# Mutating a minibinder against a DUF5615 protein

The starting design is a 94-residue minibinder against a bacterial DUF5615 domain-containing protein.

Target sequence: MTIRLYLDEDVRPLLATVLRSRGYDVLTAAEAGRTGEPDLNQLEYAASEGRAFVTHNIRDFQRLAKEYGQQGLRHGGIVFAPQMPFKDLLRLTLRMLSQVGEEAFQDRVEWLTRFHG

Starting design: QKRGKMTLEEFKEVIDELFPDDDDDDDDEDDILFDMDIIYDLLVKNFSPKFRELIDKVFEEMREVVEKHRGNPKEARKKIKKKFLKIYDKMKNQ

Computed backbone of the complex, before any changes:
Amino acid sequence: MTIRLYLDEDVRPLLATVLRSRGYDVLTAAEAGRTGEPDLNQLEYAASEGRAFVTHNIRDFQRLAKEYGQQGLRHGGIVFAPQMPFKDLLRLTLRMLSQVGEEAFQDRVEWLTRFHG
Amino acid sequence: QKRGKMTLEEFKEVIDELFPDDDDDDDDEDDILFDMDIIYDLLVKNFSPKFRELIDKVFEEMREVVEKHRGNPKEARKKIKKKFLKIYDKMKNQ
């Protein structure tokens, strides 16, 4: 099974639109009606849905990911995407989705840039 | 929650983001073909069946552009962008 994604509100919604056109299951915080909710709530929601969480907010979510692991809590994966041109964001995300399956991605914390071609 | 189809303006944005005018990238022919495949799927999923014949015709033209410009990917990208904008303009005026 391919990774299902949940995009943080700061990630361009155009990414979700393009990925869905290619058959991937992608949900945004805005589409879930969760814009403005605290960072912890966003991660908890993504985890409850079994979705990998994609965010540009690296510092805050690195802290939360560490706390999740220390408490033994499970999540669908966390992807740190630095700010980058949309072209690079899209290409790296598509490469990630083609290279790693949903089961293998559970509880992983990854930098999107590791999937550089 | 809103999961609507891509709008024409979002399609225009994808063209501009994938084919920027001031592109300093070291993209090669395979990168161009990859971007073309992304946009093909996007067009077929969001603007078919109404525009399917237009999409397929212009994509045949674009494949000829790529073949004719082997070794000059920057020129190929410029011409491919113009083809995508042709699709955009025709869809907008329908």
């Amino acid at each position: 099974m391919t990774i299902r994604l949940y995009l943080d509100e700061d990630v361009r919604p155009l990414l979700a639109t393009v990925l869905r056109s290619r058959g991937y299951d992608v949900l945004t915080a805005a589409e879930a009606g969760r814009t403005g909710e605290p960072d912890l709530n966003q991660l908890e929601y993504a985890a409850s849905e079994g979705r990998a969480f994609v965010t540009h907010n690296i510092r805050d979510f690195q802290r939360l990911a560490k706390e999740y692991g220390q408490q033994g809590l499970r999540h669908g994966g966390i992807v740190f995407a630095p700010q980058m041109p949309f072209k690079d964001l899209l290409r790296l995300t598509l490469r990630m989705l083609s290279q790693v399956g949903e089961e293998a991605f559970q509880d992983r914390v990854e930098w999107l840039t590791r999937f550089h071609g | 929650q809103k999961r609507g189809k891509m709008t024409l303006e979002e399609f225009k944005e994808v063209i501009d983001e994938l084919f920027p005018d001031d592109d300093d990238d070291d993209d090669d022919e395979d990168d161009i073909l990859f971007d073309m495949d992304i946009i093909y799927d996007l067009l077929v999923k969001n603007f078919s069946p109404k525009f399917r014949e237009l999409i397929d015709k212009v994509f045949e033209e674009m494949r000829e552009v790529v073949e004719k410009h082997r070794g000059n990917p920057k020129e190929a990208r410029k011409k491919i962008k113009k083809k995508f904008l042709k699709i955009y303009d025709k869809m907008k005026n329908q």

The binder's first two helices lie against target L14, V18, F86, L90 and L94. Its acidic side chains form salt bridges with target R12, R22, K87 and R91. All structures and binding effects here are computed, and none is measured.

Mutations always refer to the binder. Each design is compared with the parent sequence, the best so far.

## E10R and L18F

Problem: In helix 1, E10 rests on target L14 and L18 on target K87. What do arginine and phenylalanine do here?

Solution: Computed binding goes down. R10 hydrogen-bonds to target T17, while F18 trades target K87 for F86 and L90. The rigid ring may fit poorly, though either mutation could be responsible.

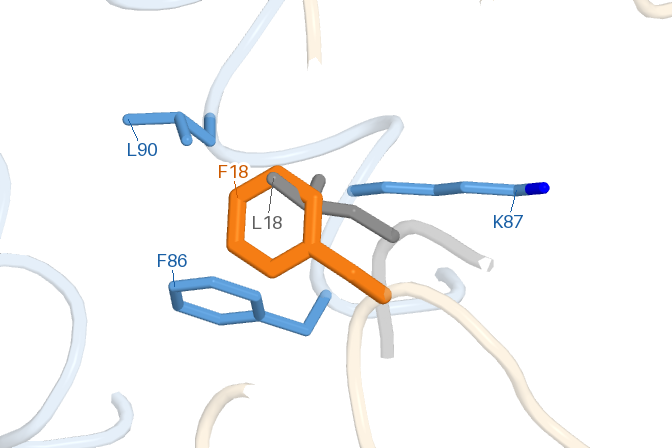
L18F beside target F86, K87 and L90, with the old side chain gray, the new orange and target residues blue. Throughout, dashed lines are the polar contacts of just the one model drawn; the text goes by what most predictions agree on, which may be fewer bonds.

## K2R and D37E

Problem: Loop residue K2 has no steady contact, and D37 in helix 2 grazes target R22. Do these charge-preserving mutations matter?

Solution: They are predicted to be tolerated, without gain. R2 and E37 only brush target R20 and R22, respectively.

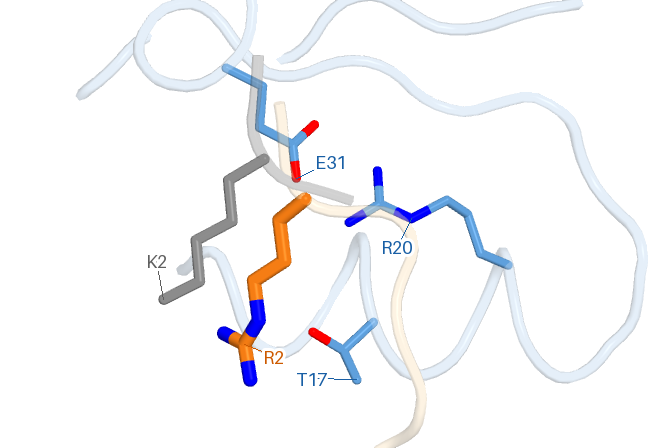
K2R with target T17, R20 and E31.

## Q1S and E10Q

Problem: Terminal Q1 skims target L27, and E10 meets target L14. What follows from shortening one and neutralizing the other?

Solution: Computed binding holds about level. S1 makes no lasting contact and Q10 grazes target L14 and T17, suggesting this charge is dispensable.

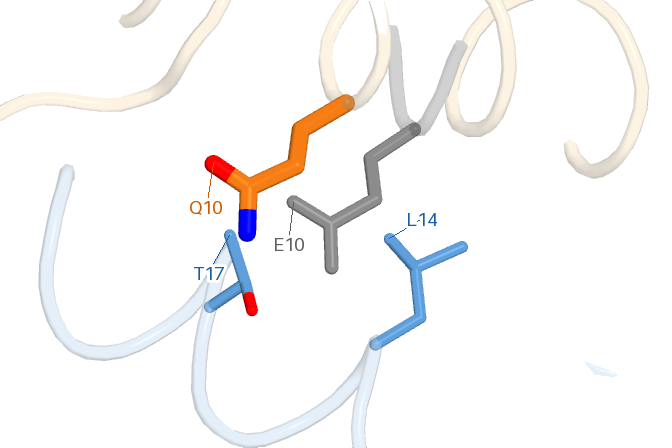
E10Q with target L14 and T17.

## Q1S and D37E

Problem: Q1 and D37 lightly touch target L27 and R22. How do these mutations fare together?

Solution: Again, computed binding scarcely moves. S1 sits free and E37 still just reaches target R22, so both seem peripheral.

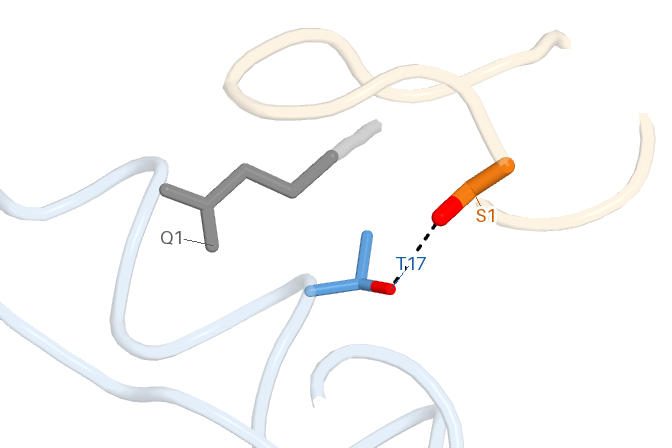
Q1S near target T17, with the old binder overlaid on the new pose.

## D23I and I38L

Problem: Loop residue D23 pairs with target K87, while I38 in helix 2 sits against target R22, L90 and L94. What changes?

Solution: The pair is predicted to be tolerated. L38 keeps all three partners. I23 loses the salt bridge, perhaps cheaply because binder D25 and D27 also engage that lysine.

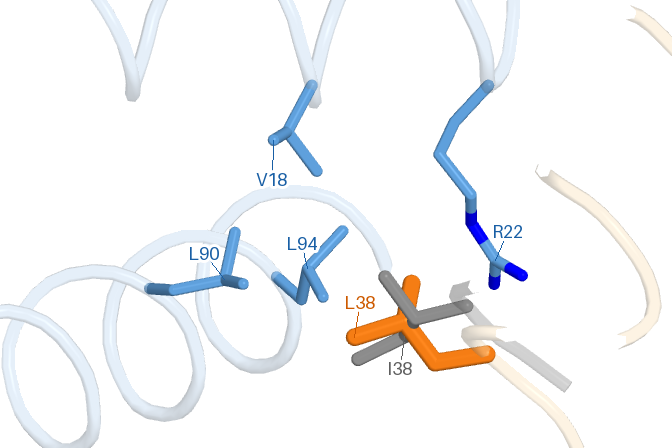
I38L with target V18, R22, L90 and L94.

## Q1Y and L18P

Problem: Q1 brushes target L27, and L18 lies on target K87. What happens with tyrosine and proline?

Solution: Computed binding goes down sharply, and no reliable bound arrangement emerges. Proline lacks a backbone amide hydrogen and may disrupt helix 1, although tyrosine's part is not isolated.

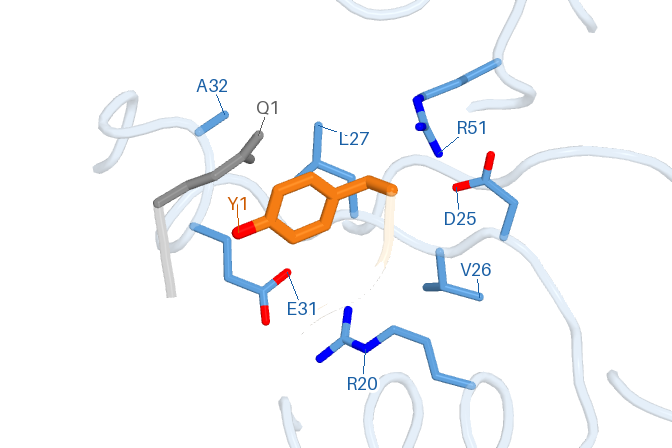
Q1Y overlaid on the earlier design's pose, near target R20, V26, L27 and E31.

## D25S and D35M

Problem: Loop residue D25 pairs with target K87 but lies near target D88. D35 in helix 2 bridges to target R91. What does removing both charges do?

Solution: Computed binding goes up, making this the parent sequence. S25 has no steady contact and M35 grazes target K87. Binder D31 now bridges to target R91, and binder L18 reaches target F86. Less crowding of negative charges may explain the gain.

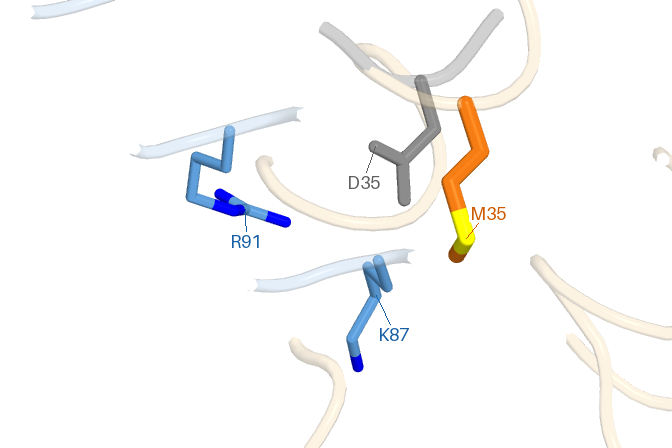
D35M with target K87 and R91.

## M35K and L42M

Problem: In helix 2, M35 grazes target K87, and L42 contacts target V18 and S21. How do lysine and methionine compare?

Solution: They are predicted to be damaging. The contacts at both positions persist and explain little. Possibly K35 is repelled by target K87, or M42 fits less snugly.

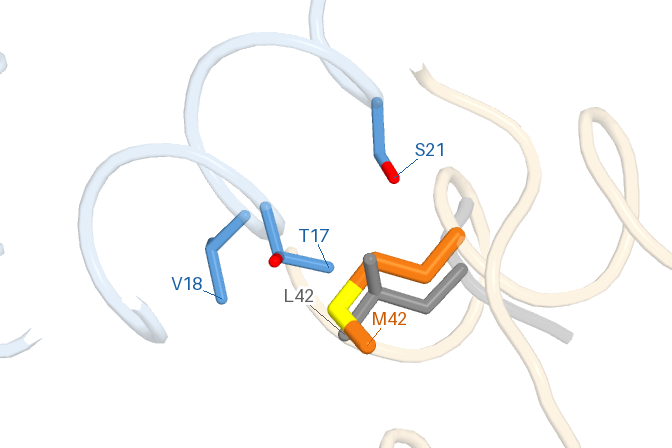
L42M with target T17, V18 and S21.

## E13H and L18I

Problem: In helix 1, E13 lies against target L14, and L18 against target F86 and K87. What is the effect?

Solution: Computed binding goes down. H13 keeps its partner, but I18 loses target K87. Branching near the backbone may restrict isoleucine's reach, though histidine could also contribute.

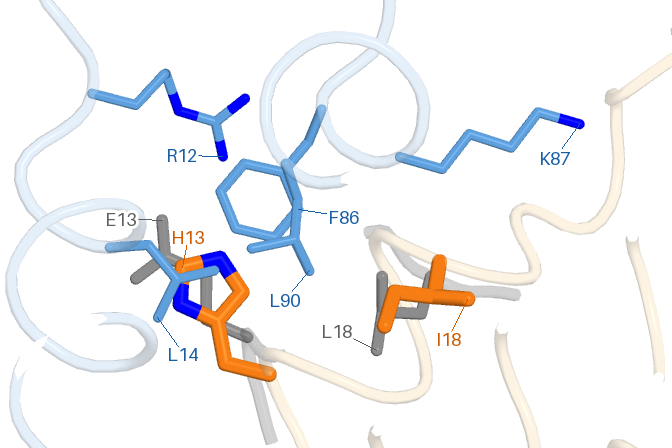
L18I and E13H with target R12, L14, F86, K87 and L90.

## L18M and D24E

Problem: L18 touches target F86 and K87, while loop residue D24 has no stable partner. What do longer side chains do?

Solution: The pair is predicted to be advantageous and enters the parent sequence. M18 retains both partners, E24 stays free, and binder D31 settles against target K87. Methionine's flexibility plausibly helps, but its effect is not isolated.

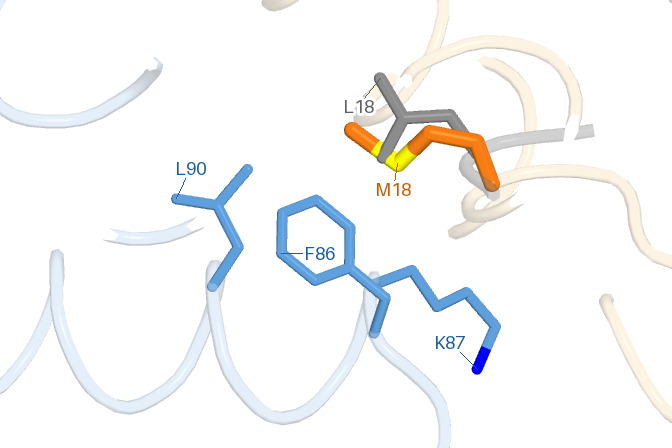
L18M with target F86, K87 and L90.

## E13R and N46K

Problem: E13 meets target L14, and N46 in helix 2 hydrogen-bonds to target S21. How does positive charge fare?

Solution: Computed binding stays about the same. R13 only skims target L14, and K46 rests on target S21 without the hydrogen bond. Neither original contact appears essential.

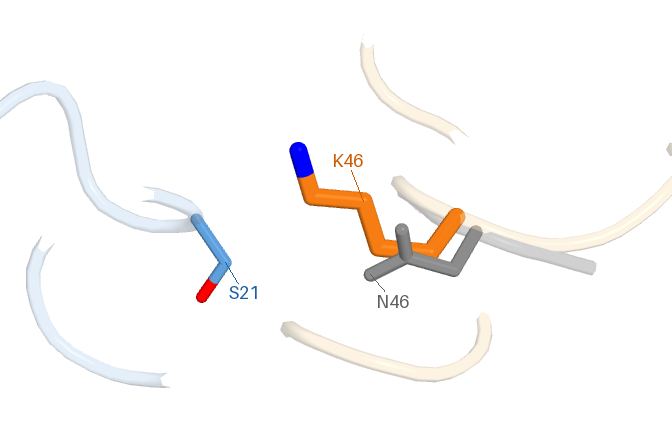
N46K with target S21.

## E17R and L42F

Problem: E17 in helix 1 bridges to target R12 and touches target L14 and F86. L42 sits on target V18. What follows from charge reversal and a ring?

Solution: These mutations are predicted to be damaging. R17 puts positive charge beside target R12, while F42 leaves target V18 and grazes target T17 and S21. Repulsion and lost packing are both plausible causes.

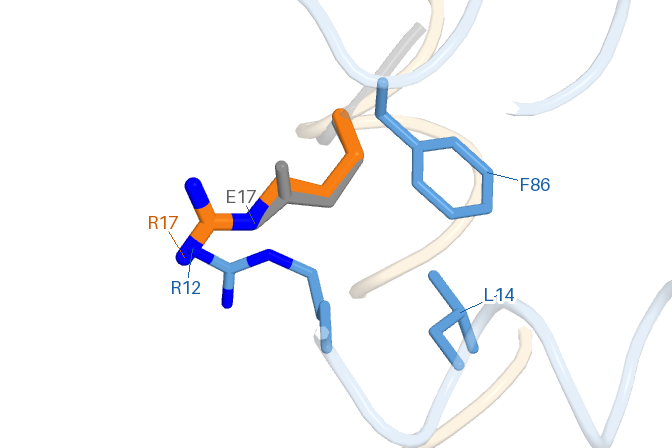
E17R with target R12, L14 and F86.

## D31L and F34E

Problem: In helix 2, D31 touches target K87 and bridges to target R91, near target D88. F34 covers target L90, R91 and L94. What if the acid moves to position 34?

Solution: The exchange is predicted to be tolerated. L31 hardly reaches target R91, but E34 forms salt bridges with target R91 and R95, perhaps offsetting the lost contacts.

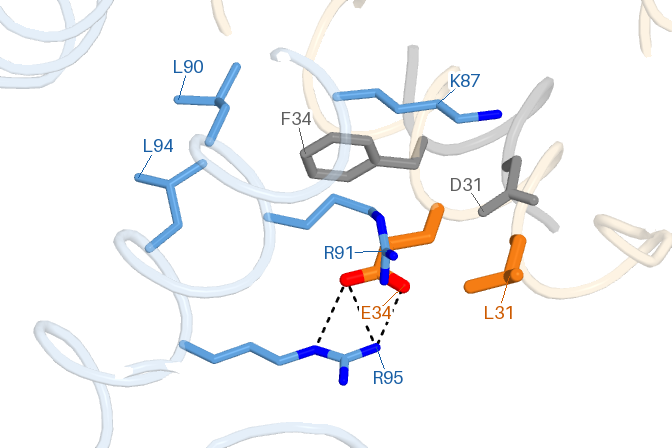
F34E and D31L with target K87, L90, R91, L94 and R95.

## R3N and K45E

Problem: Loop residue R3 lies against target R20 and pairs with target E31. K45 in helix 2 hydrogen-bonds to the backbone of target S21. Do these basic residues matter?

Solution: Computed binding goes down. N3 loses its hold, and E45 merely brushes target S21. Both may be too short to maintain contact.

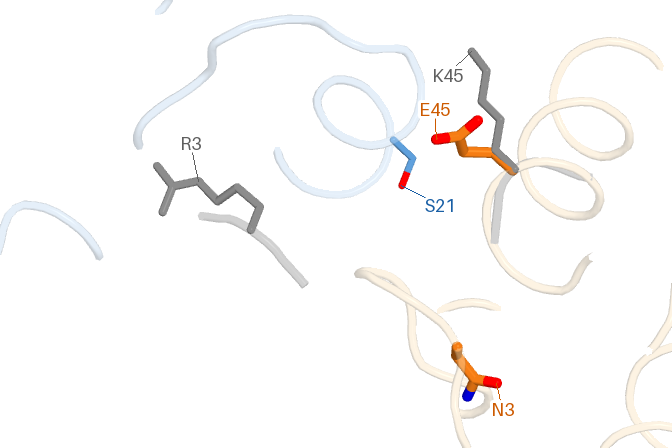
R3N and K45E with target S21, the old binder overlaid on the new pose.

## D31N and L42M

Problem: D31 engages target K87 and R91, and L42 meets target V18. What comes of these modest chemical changes?

Solution: They are predicted to be severely damaging. M42 still contacts target V18, but N31 only grazes target R91. Unlike the D31L design, this one adds no replacement acid, which may matter. L42M could share the cost.

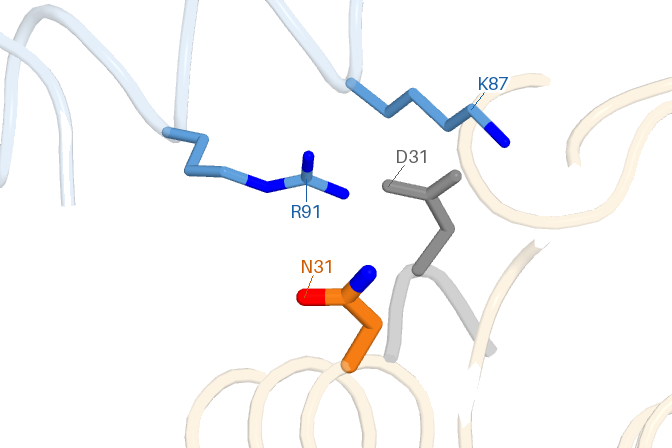
D31N with target K87 and R91.

## M18W and M35D

Problem: M18 contacts target F86 and K87, and M35 now rests on target K87. What do tryptophan and the original aspartate bring?

Solution: Computed binding goes down steeply, although W18 adds target L90 and D35 bridges to target R91. Binder D27 and D31 stop packing against target K87, so bulk or crowded charge may be disturbing the fit.

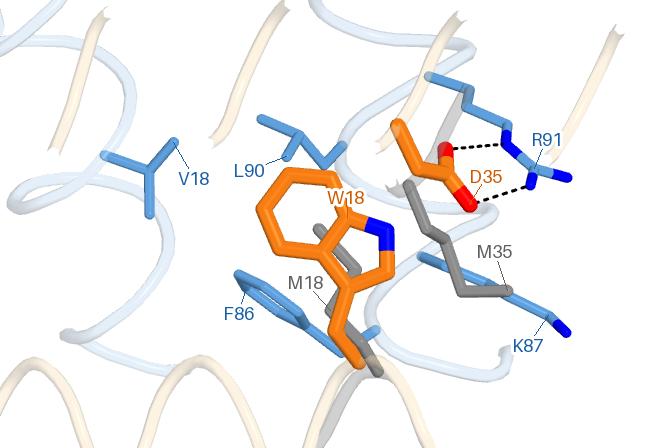
M18W and M35D with target V18, F86, K87, L90 and R91.

## R3F and K45R

Problem: R3 pairs with target E31 beside the like-charged target R20. K45 bonds to the backbone of target S21. How do phenylalanine and arginine fare?

Solution: Computed binding goes up, and both are kept. F3 lies against target R20 and E31, while R45 rests on target R22. Keeping contact without the repulsion at position 3 may help, though neither mutation is tested alone.

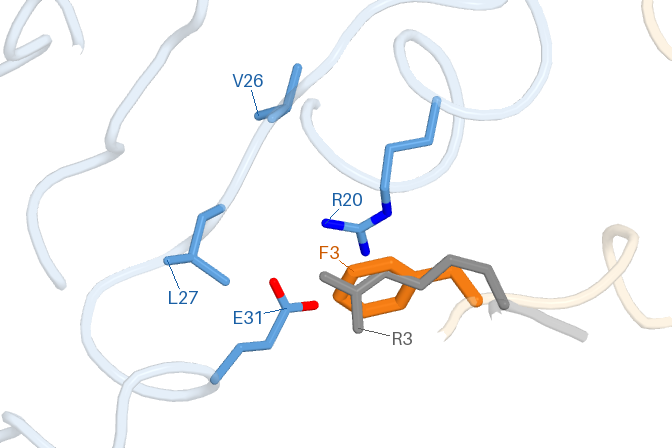
R3F with target R20, V26, L27 and E31.

## What this target wants

The best design carries R3F, L18M, D24E, D25S, D35M and K45R. Its modelled interface is confident, and its computed binding is far above the starting design's.

Final design: QKFGKMTLEEFKEVIDEMFPDDDESDDDEDDILFMMDIIYDLLVRNFSPKFRELIDKVFEEMREVVEKHRGNPKEARKKIKKKFLKIYDKMKNQ

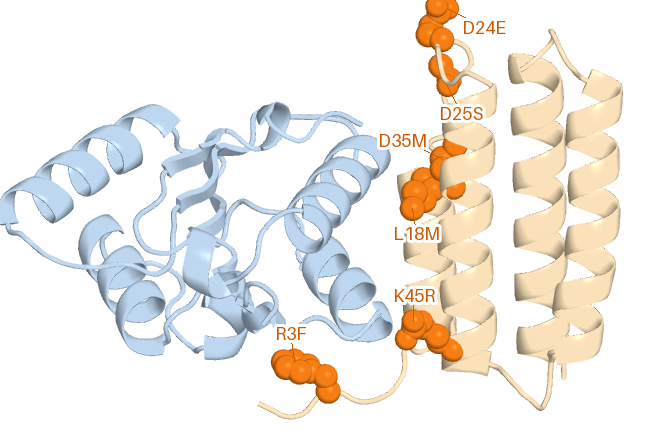
The final complex, with the target pale blue, the binder pale orange and mutated side chains as orange spheres.

Because mutations come in pairs, individual preferences remain inferences. The predictions favor a nonpolar core: binder V14 on target L14, flexible M18 on target F86 and K87, isoleucine or leucine at 38 on target L90, and L42 on target V18. Binder F34 covers target L94, though glutamate is tolerated there alongside D31L.

They also favor selectively placed acids: binder E17 facing target R12, D27 facing target K87, D41 facing target R22, and an acid at 31 or 34 facing target R91. Uncharged residues at binder 25 and 35, phenylalanine at 3 and arginine at 45 complete the preferred set.

The predictions argue against rings, proline or isoleucine at binder 18, charge at 35, charge reversal at 17, and methionine or phenylalanine at 42. Extra contacts alone do not ensure better computed binding.